# Fitting a nanobody to the surface of YbeY

On endoribonuclease YbeY from the Microgenomates group, this nanobody covers the side of a helix, several neighboring strands and a long loop. The surface mixes hydrophobic side chains with charged ones and stretches of exposed backbone.

Target sequence: MLKLFINTESRYPVTRSLISTAIENTLEERKMKGDIEVSVSIVGDRKMRELNKKYRNIDDTTDVLSFPLEDPSDARPFVDAPDNVMRLGDIVVSYPQAIEEATEENKLVDQKINELVEHGLLHLLGYHHD

Starting nanobody: QVQLQESGGGLVQPGGSLRLSCAASGSDLLIIAMGWYRQPPGKQREWVATITFMGRIRYADSVKGRFAISRDNAKNTVYLQMNDLKPEDTAVYYCNARARGSKSWGQGTQVTVSS

In silico complex, binder last:
């Protein structure tokens, strides 16, 4: 079962059901089982730039960042509630970057946000592109 | 490596309050999550509360409504406000932090709830 948290602002409208469906489909395609928790935050470029600087040491905005809470290969997980919930971590998306990319690619902004969320989720699951 | 320093433990009567602090140090680290754990006498360490860098909070059922976790991201410090303390809250309280590629534990601070 998916437990999805979405944090956004009124100036950054998103369709929660579309994000939920994109995450569920990705988890199913990757054959993920059990209870899974994921957090998605939609932010502006100022907040994204701050996070990117602190996390990757890059003083610039970007479209999506992923912050894994657990490493599946780690034998010593972060100890949490004894509820067998897999807490993957946070996906953070820049709404301004999503708009810019949607415009350039002739897509709806909801389409672009779902693509960025899927990309961030794959990163949380350990599928990395260097 | 993140270094963690707990403080604020002590002896308190049932129904009393204590505030624990845990300061994290380490240059330019984003600490993704911080939490409090406790080890009661003769028992295994158990989870108490967690707070993430985006402010998502979770509590163990045994402390929900009595304890409040908070975080000061500018100081890399997590706090645990413990109210309405009970003898079963007696334990060594440990701070834990998750940063990119590392997990760290503090040395613990003793909390004793006794008449």
């Amino acid at each position: 079962m998916l437990k999805l948290f979405i944090n956004t602002e009124s100036r950054y409208p998103v369709t929660r059901s579309l994000i939920s469906t994109a995450i569920e489909n990705t988890l199913e395609e990757r054959k993920m089982k059990g209870d899974i928790e994921v957090s998605v935050s939609i932010v502006g470029d100022r907040k994204m730039r701050e996070l990117n600087k602190k996390y990757r040491n890059i003083d610039d905005t970007t479209d999506v960042l992923s912050f894994p809470l657990e490493d599946p290969s780690d034998a010593r997980p972060f100890v949490d509630a004894p509820d067998n919930v897999m807490r993957l971590g946070d996906i953070v998306v820049s709404y301004p970057q999503a708009i810019e990319e949607a415009t350039e690619e002739n897509k709806l902004v909801d389409q672009k946000i779902n693509e960025l969320v899927e990309h961030g989720l794959l990163h949380l699951l350990g599928y990395h592109h260097d | 490596q993140v270094q963690l320093q707990e403080s604020g433990g002590g002896l308190v009567q049932p129904g009393g309050s204590l505030r624990l602090s845990c300061a994290a140090s380490g240059s330019d680290l984003l600490i993704i999550a911080m939490g409090w754990y406790r080890q009661p006498p003769g028992k295994q360490r158990e989870w108490v509360a967690t707070i993430t860098f985006m402010g998502r909070i979770r509590y163990a059922d045994s402390v929900k409504g009595r304890f409040a976790i908070s975080r000061d991201n500018a100081k890399n410090t997590v706090y645990l406000q413990m109210n309405d303390l009970k003898p079963e809250d007696t334990a060594v309280y440990y701070c834990n932090a998750r940063a990119r590629g590392s997990k760290s534990w503090g040395q613990g601070t003793q909390v004793t709830v006794s008449s």

All structures and outcomes here are computed predictions, plausible but untested by experiment. Numbering runs sequentially along each chain and follows no antibody scheme. Each step makes one or more substitutions in the parent, the best binder so far, and is compared with it.

## CDR1, CDR3 and the target's long loop

What does A33Q do in CDR1? The calculation is essentially indifferent, and the parent stays. The binder's Ala33 only grazes target Leu69 and Phe78. Glutamine rests against that leucine, but losses elsewhere, including the salt bridge from binder Arg58 to target Glu37, may cancel the gain.

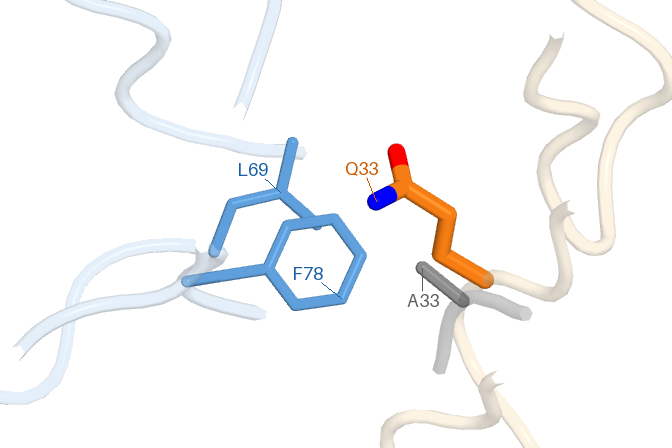
A33Q beside target Leu69 and Phe78, with the old side chain gray, the new one orange and target residues blue. Throughout, dashed lines are the polar contacts of just the one model drawn; a bond that most other predictions lack is treated as absent in the text.

How does K103E fare in CDR3? It is strongly disfavored by the calculation. The lysine forms a salt bridge with target Asp74 and a hydrogen bond to the backbone of target Arg76. With glutamate, no reliable binding arrangement emerges, plausibly because attraction to the aspartate becomes repulsion.

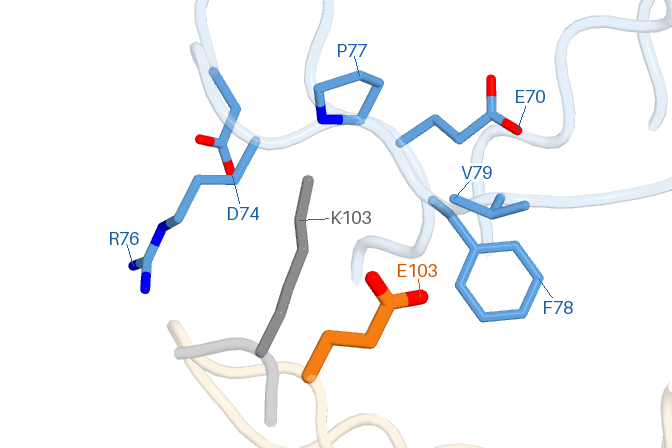
K103E with target Glu70, Asp74, Arg76 and Phe78.

And K103S at the same position? This is expected to help, and it makes a new parent. Serine gives up the salt bridge but hydrogen-bonds to the backbone of target Arg76 and Phe78, lies against the latter and pairs main chain to main chain with the former. A short polar side chain probably lets the two loops sit closer.

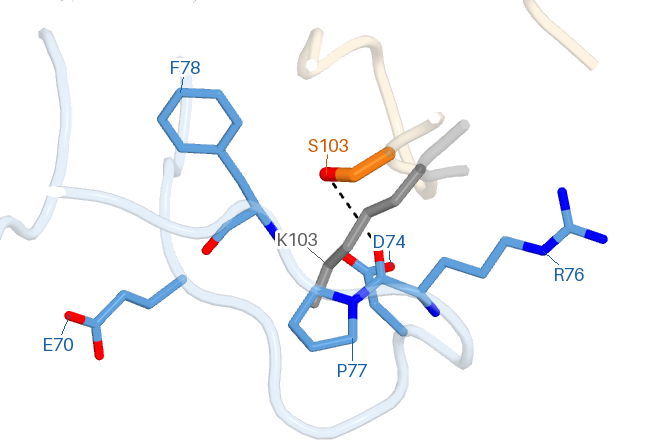
K103S with target Asp74, Arg76, Pro77 and Phe78.

What follows from S103D? The calculation disfavors it heavily. Aspartate holds none of serine's contacts, and binder Thr50 and Asn96 both lose touch with target Phe78. Unlike a hydroxyl, a carboxylate cannot donate a hydrogen bond to a backbone carbonyl, which may contribute to the poor showing of both acids here.

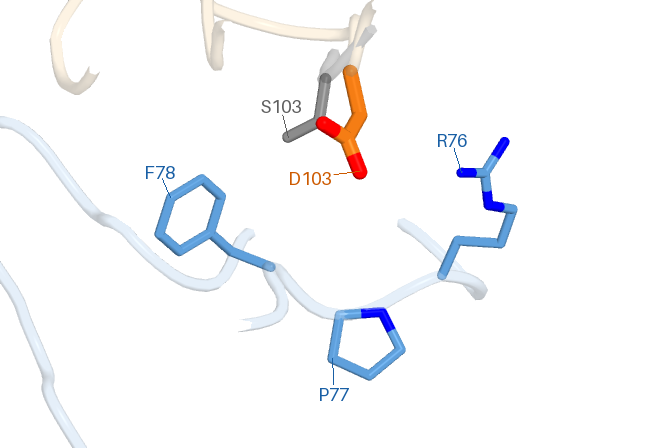
S103D next to target Arg76, Pro77 and Phe78.

## The strands and the helix

What happens when M34T, T52R and R98K come together? The combination is favored by the calculation, and all three are carried forward. Binder Thr52 has no lasting partner, whereas arginine forms salt bridges with target Glu37 and Asp90, leans on target Leu69 and hydrogen-bonds to the backbone of target Gly89.

The other changes look quieter. Binder position 34 still only brushes target Phe78, and Lys98 keeps the old arginine's contacts with target Leu69, Phe78 and Asp74 while dropping a hydrogen bond to the Pro68 backbone. The new arginine is a likely contributor, though this step cannot separate the three.

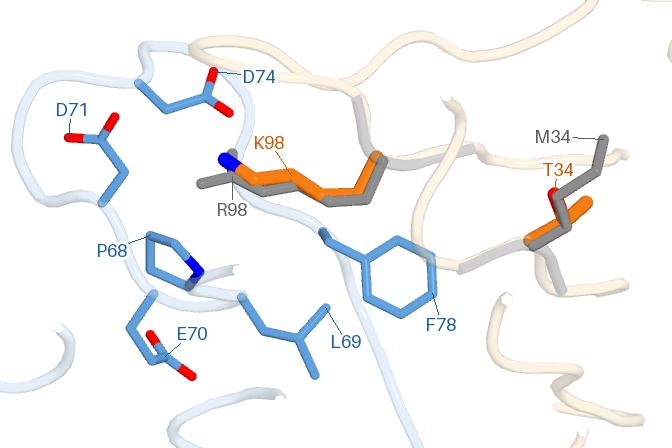
R98K and M34T near target Pro68, Leu69, Asp74 and Phe78.

How do L30M, R100M and G101R work out? Together they are expected to hurt. Binder Leu30 nestles among target Lys54, Tyr55 and Phe67, while methionine there touches only the lysine. Binder Met100 stays against target Tyr55 without arginine's hydrogen bond to its backbone, and the new Arg101 finds no stable partner. A looser hold around the helix may be the cost.

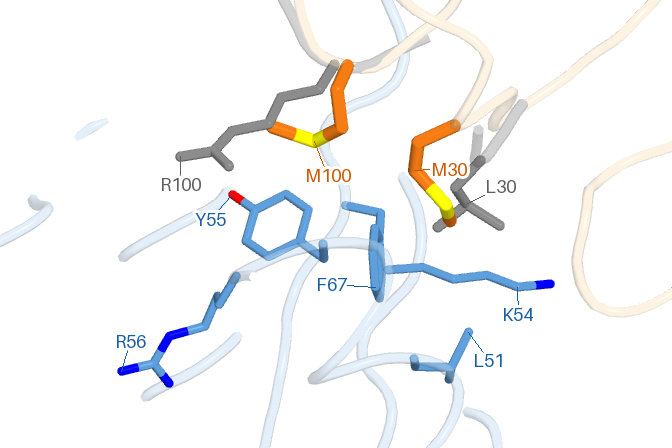
L30M and R100M with target Lys54, Tyr55 and Phe67.

What about R52T, R56F and R58S in CDR2? This set is strongly disfavored. The three arginines supply salt bridges to target Glu37, Asp80 and Asp90. Threonine and serine offer hydrogen bonds to two of those acids, and phenylalanine spreads over target Phe5, Asn7 and Ser39. Neutral contacts appear to be a poor trade for charge pairing on so acidic a patch.

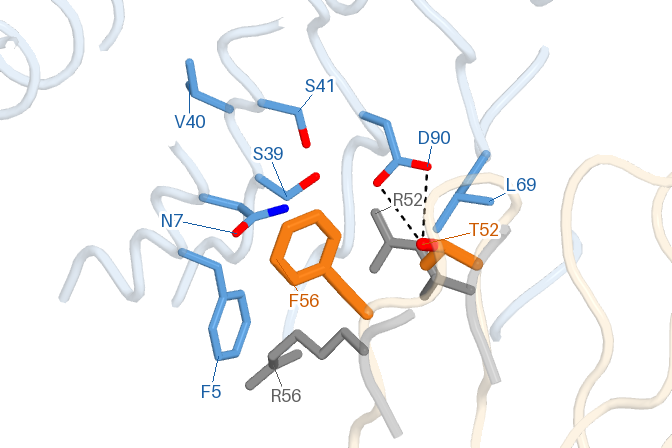
R56F and R52T with target Phe5, Asn7, Ser39 and Asp90.

## Around the target's Arg76 and Phe78

Where do I32V and S103G leave the design? They are expected to hurt considerably. Valine, a carbon shorter than isoleucine, keeps target Phe67 but no longer reaches Leu69. Glycine makes a main-chain hydrogen bond with target Arg76 but lacks serine's contacts with Phe78. Lost packing and extra flexibility could both matter.

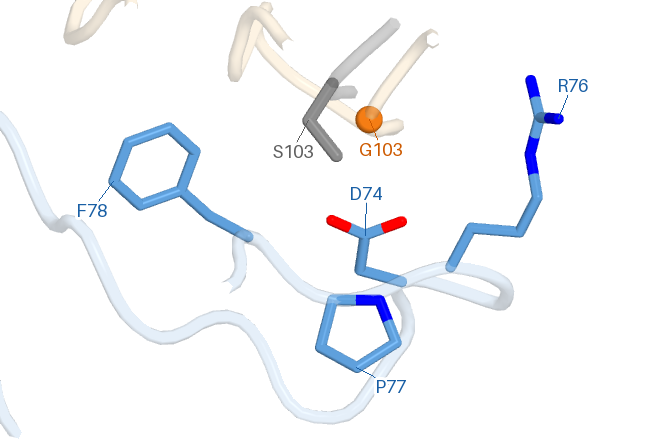
S103G beside target Asp74, Arg76 and Phe78.

What comes of pairing R100M with S103D? The pair is sharply disfavored, and the binder shifts on the target. Methionine scarcely meets target Tyr55, which arginine both touches and hydrogen-bonds, while aspartate again loses serine's hold on the loop. Given its effect alone in an earlier parent, S103D could account for much of this.

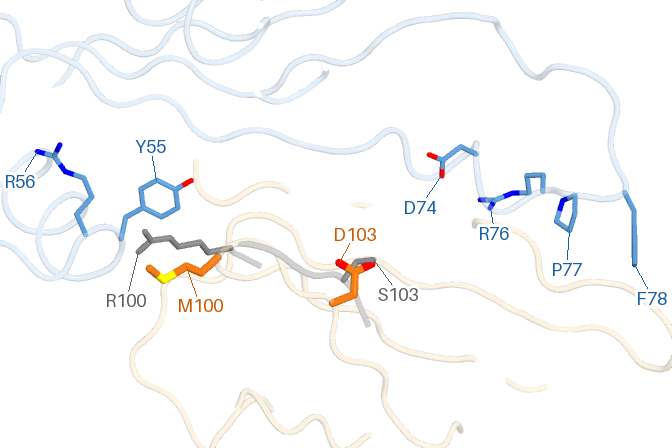
S103D and R100M with target Tyr55, Arg76 and Phe78.

How does the parent take R52I, R56V and S103H? The calculation disfavors them by a wide margin. Isoleucine and valine forfeit the arginines' salt bridges to target Glu37 and Asp90, although binder Arg58 picks up the glutamate. Histidine hydrogen-bonds to target Asp74 and the Arg76 backbone but lets go of Phe78. Either region could be responsible.

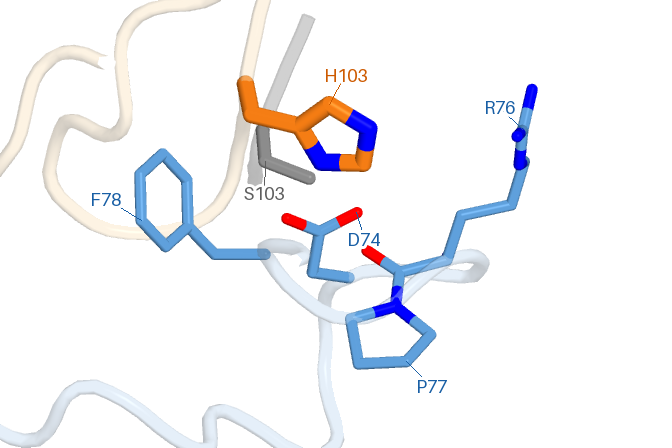
S103H alongside target Asp74, Arg76 and Phe78.

## CDR2 and the acidic patch

What is the effect of R52Y, N96F and R100Y? These three aromatics are expected to hurt badly. Binder Tyr52 touches target Leu69 and Arg87 and hydrogen-bonds to Asp80, but cannot form arginine's salt bridges. Binder Phe96 and Tyr100 preserve packing while losing hydrogen bonds to the backbone of target Val79 and Tyr55, respectively. The rings seem not to repay the polar contacts they displace.

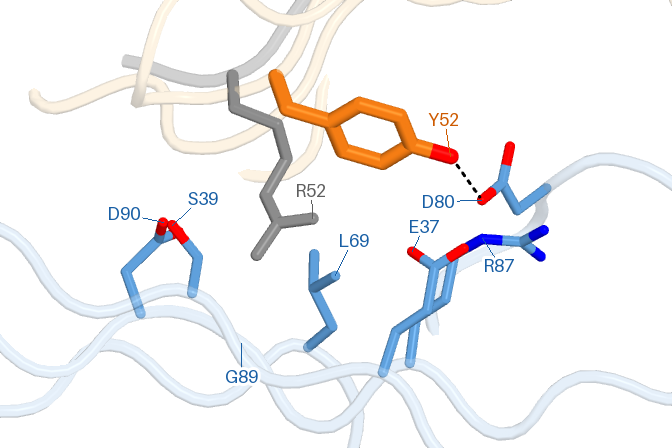
R52Y among target Glu37, Leu69, Asp80, Arg87 and Asp90.

How do F53M, R58K and N96F compare with the parent? They are disfavored by the calculation. Binder Phe53 spans target Leu51, Phe67 and Asp90, of which methionine retains only Phe67, suggesting that a broad ring fills this spot better. Binder Lys58 pairs with target Asp83 in place of Asp80, and N96F again removes the hydrogen bond to target Val79.

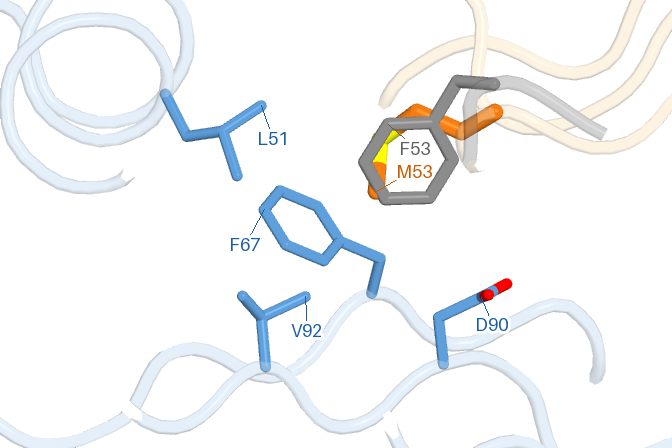
F53M with target Leu51, Phe67, Asp90 and Val92.

What do T50N, R52I and S103G add up to? The step is expected to hurt a great deal. Asparagine keeps threonine's hydrogen bond to target Asp80 but not its contact with Phe78, a residue the new glycine also releases. Isoleucine retains only arginine's contact with target Leu69. The design thus loses ground on both the loop and the acids, which may explain the large drop.

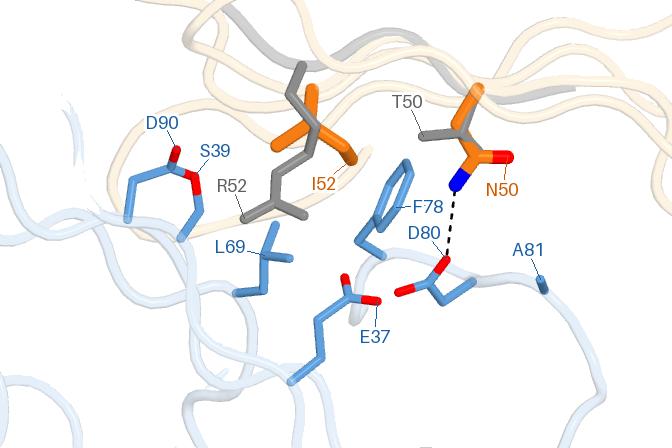
R52I and T50N with target Glu37, Leu69, Phe78, Asp80 and Asp90.

## The rim and center of the interface

What changes with R56Y, N96M and S102H? The calculation shows no real preference, so the parent is kept. Tyrosine stays on target Phe5 and replaces arginine's salt bridge to Glu37 with a hydrogen bond, while binder Arg58 takes over the charge pairing. Methionine trades asparagine's hydrogen bond for wider packing on target Arg76, Phe78 and Val79, and binder His102 bonds through its backbone to target Asp74. Gains and losses apparently balance.

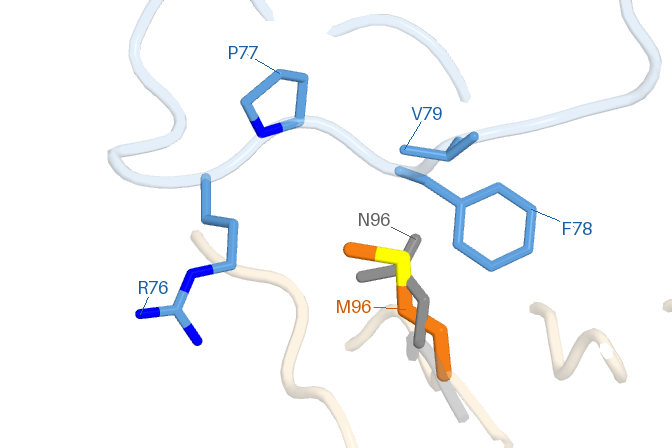
N96M near target Arg76, Pro77, Phe78 and Val79.

How do L29A and S102T play out? They are expected to help, and both join the parent. Alanine lightly touches target Lys54, where leucine has no consistent contact. Binder Ser102 merely skims target Asp74, but threonine hydrogen-bonds to the backbone of target Arg76, and binder Gly101 gains a main-chain bond with target Ala75. Better pairing of the loops may outweigh contacts lost at target Phe78 and Val79, though neither substitution is tested alone.

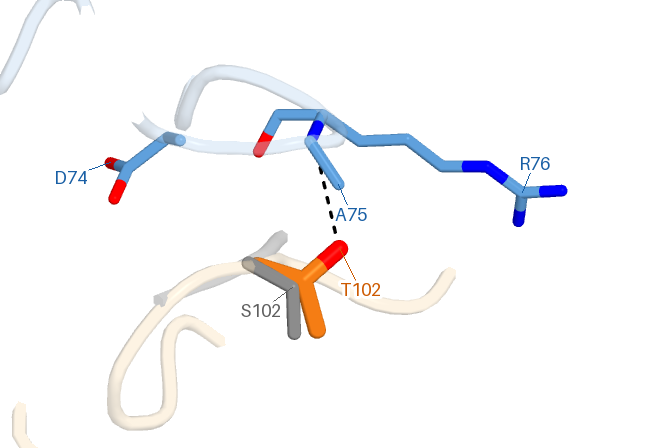
S102T beside target Asp74, Ala75 and Arg76.

What does R52A do by itself? It is disfavored by the calculation. Alanine reaches none of arginine's target partners, Glu37, Asp90, Leu69 and Gly89, and the backbone of binder Met54 loses its hydrogen bond to target Asn7. This isolates the arginine's value. The drop is milder than in the combined steps that replace it, hinting that other changes in those steps matter too.

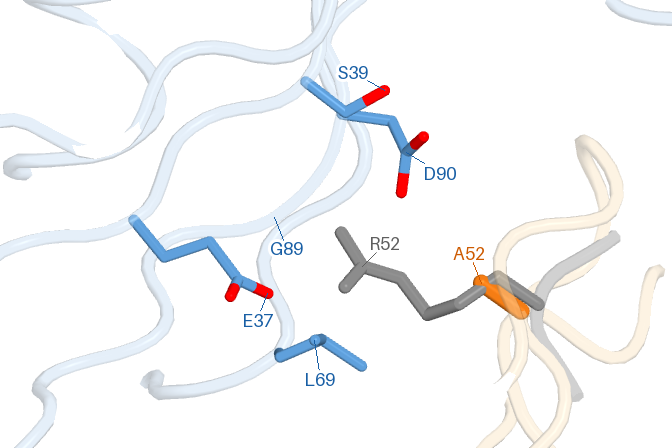
R52A with target Glu37, Leu69, Gly89 and Asp90.

What results from L30V, R56T and K98M? The trio is strongly disfavored. Valine keeps target Lys54 and Tyr55 but falls short of Phe67, and threonine surrenders arginine's contacts with target Phe5 and Glu37. Methionine covers target Leu69 and Phe78 as lysine does, yet has no charge to offer Asp74. These losses probably compound.

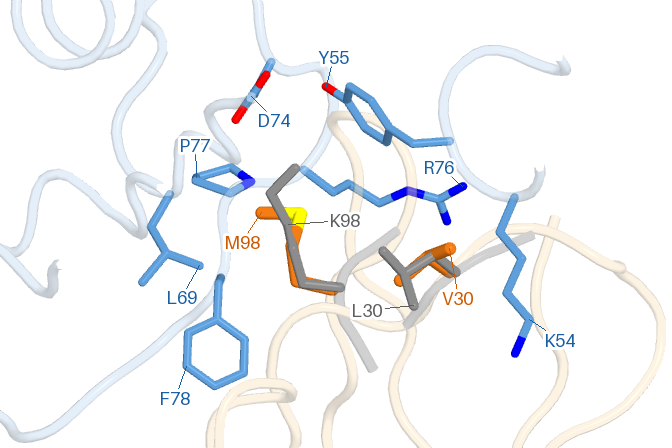
K98M and L30V with target Lys54, Tyr55, Leu69, Asp74 and Phe78.

## The whole interface

The best design carries L29A, M34T, T52R, R98K, S102T and K103S. It is strongly favored over the starting nanobody, and its interface is predicted with confidence.

Final nanobody: QVQLQESGGGLVQPGGSLRLSCAASGSDALIIATGWYRQPPGKQREWVATIRFMGRIRYADSVKGRFAISRDNAKNTVYLQMNDLKPEDTAVYYCNAKARGTSSWGQGTQVTVSS

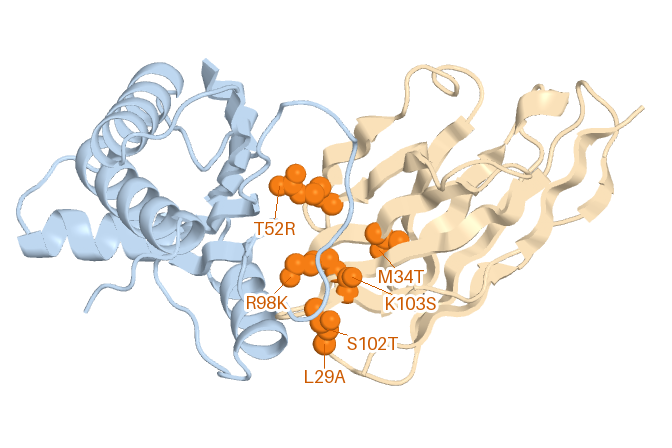
The final complex, with the target pale blue, the binder pale orange and side chains that differ from the start as orange spheres.

The predictions favor positive charge opposite this target's acids. The clearest case is binder Arg52, long enough to reach both target Glu37 and Asp90. Binder Arg56, Arg58 and Lys98 add further salt bridges, though their individual worth is less certain, and tyrosine at 56 is tolerated in one combination.

Along the target's long loop, they favor small hydroxyl-bearing side chains that can bond to exposed backbone: serine at binder position 103 and probably threonine at 102. Hydrophobic contact comes from binder Leu30, Ile32 and Phe53 around target Phe67, and from binder Thr50, Asn96 and Lys98 around target Phe78, while binder Arg100 holds the helix at target Tyr55.

The calculation argues most directly against an acid at binder position 103 and against removing Arg52. On the weaker evidence of combined steps, it also discourages glycine or histidine at 103, stripping charge from CDR2, and shortening or reshaping the hydrophobic side chains that surround target Phe67.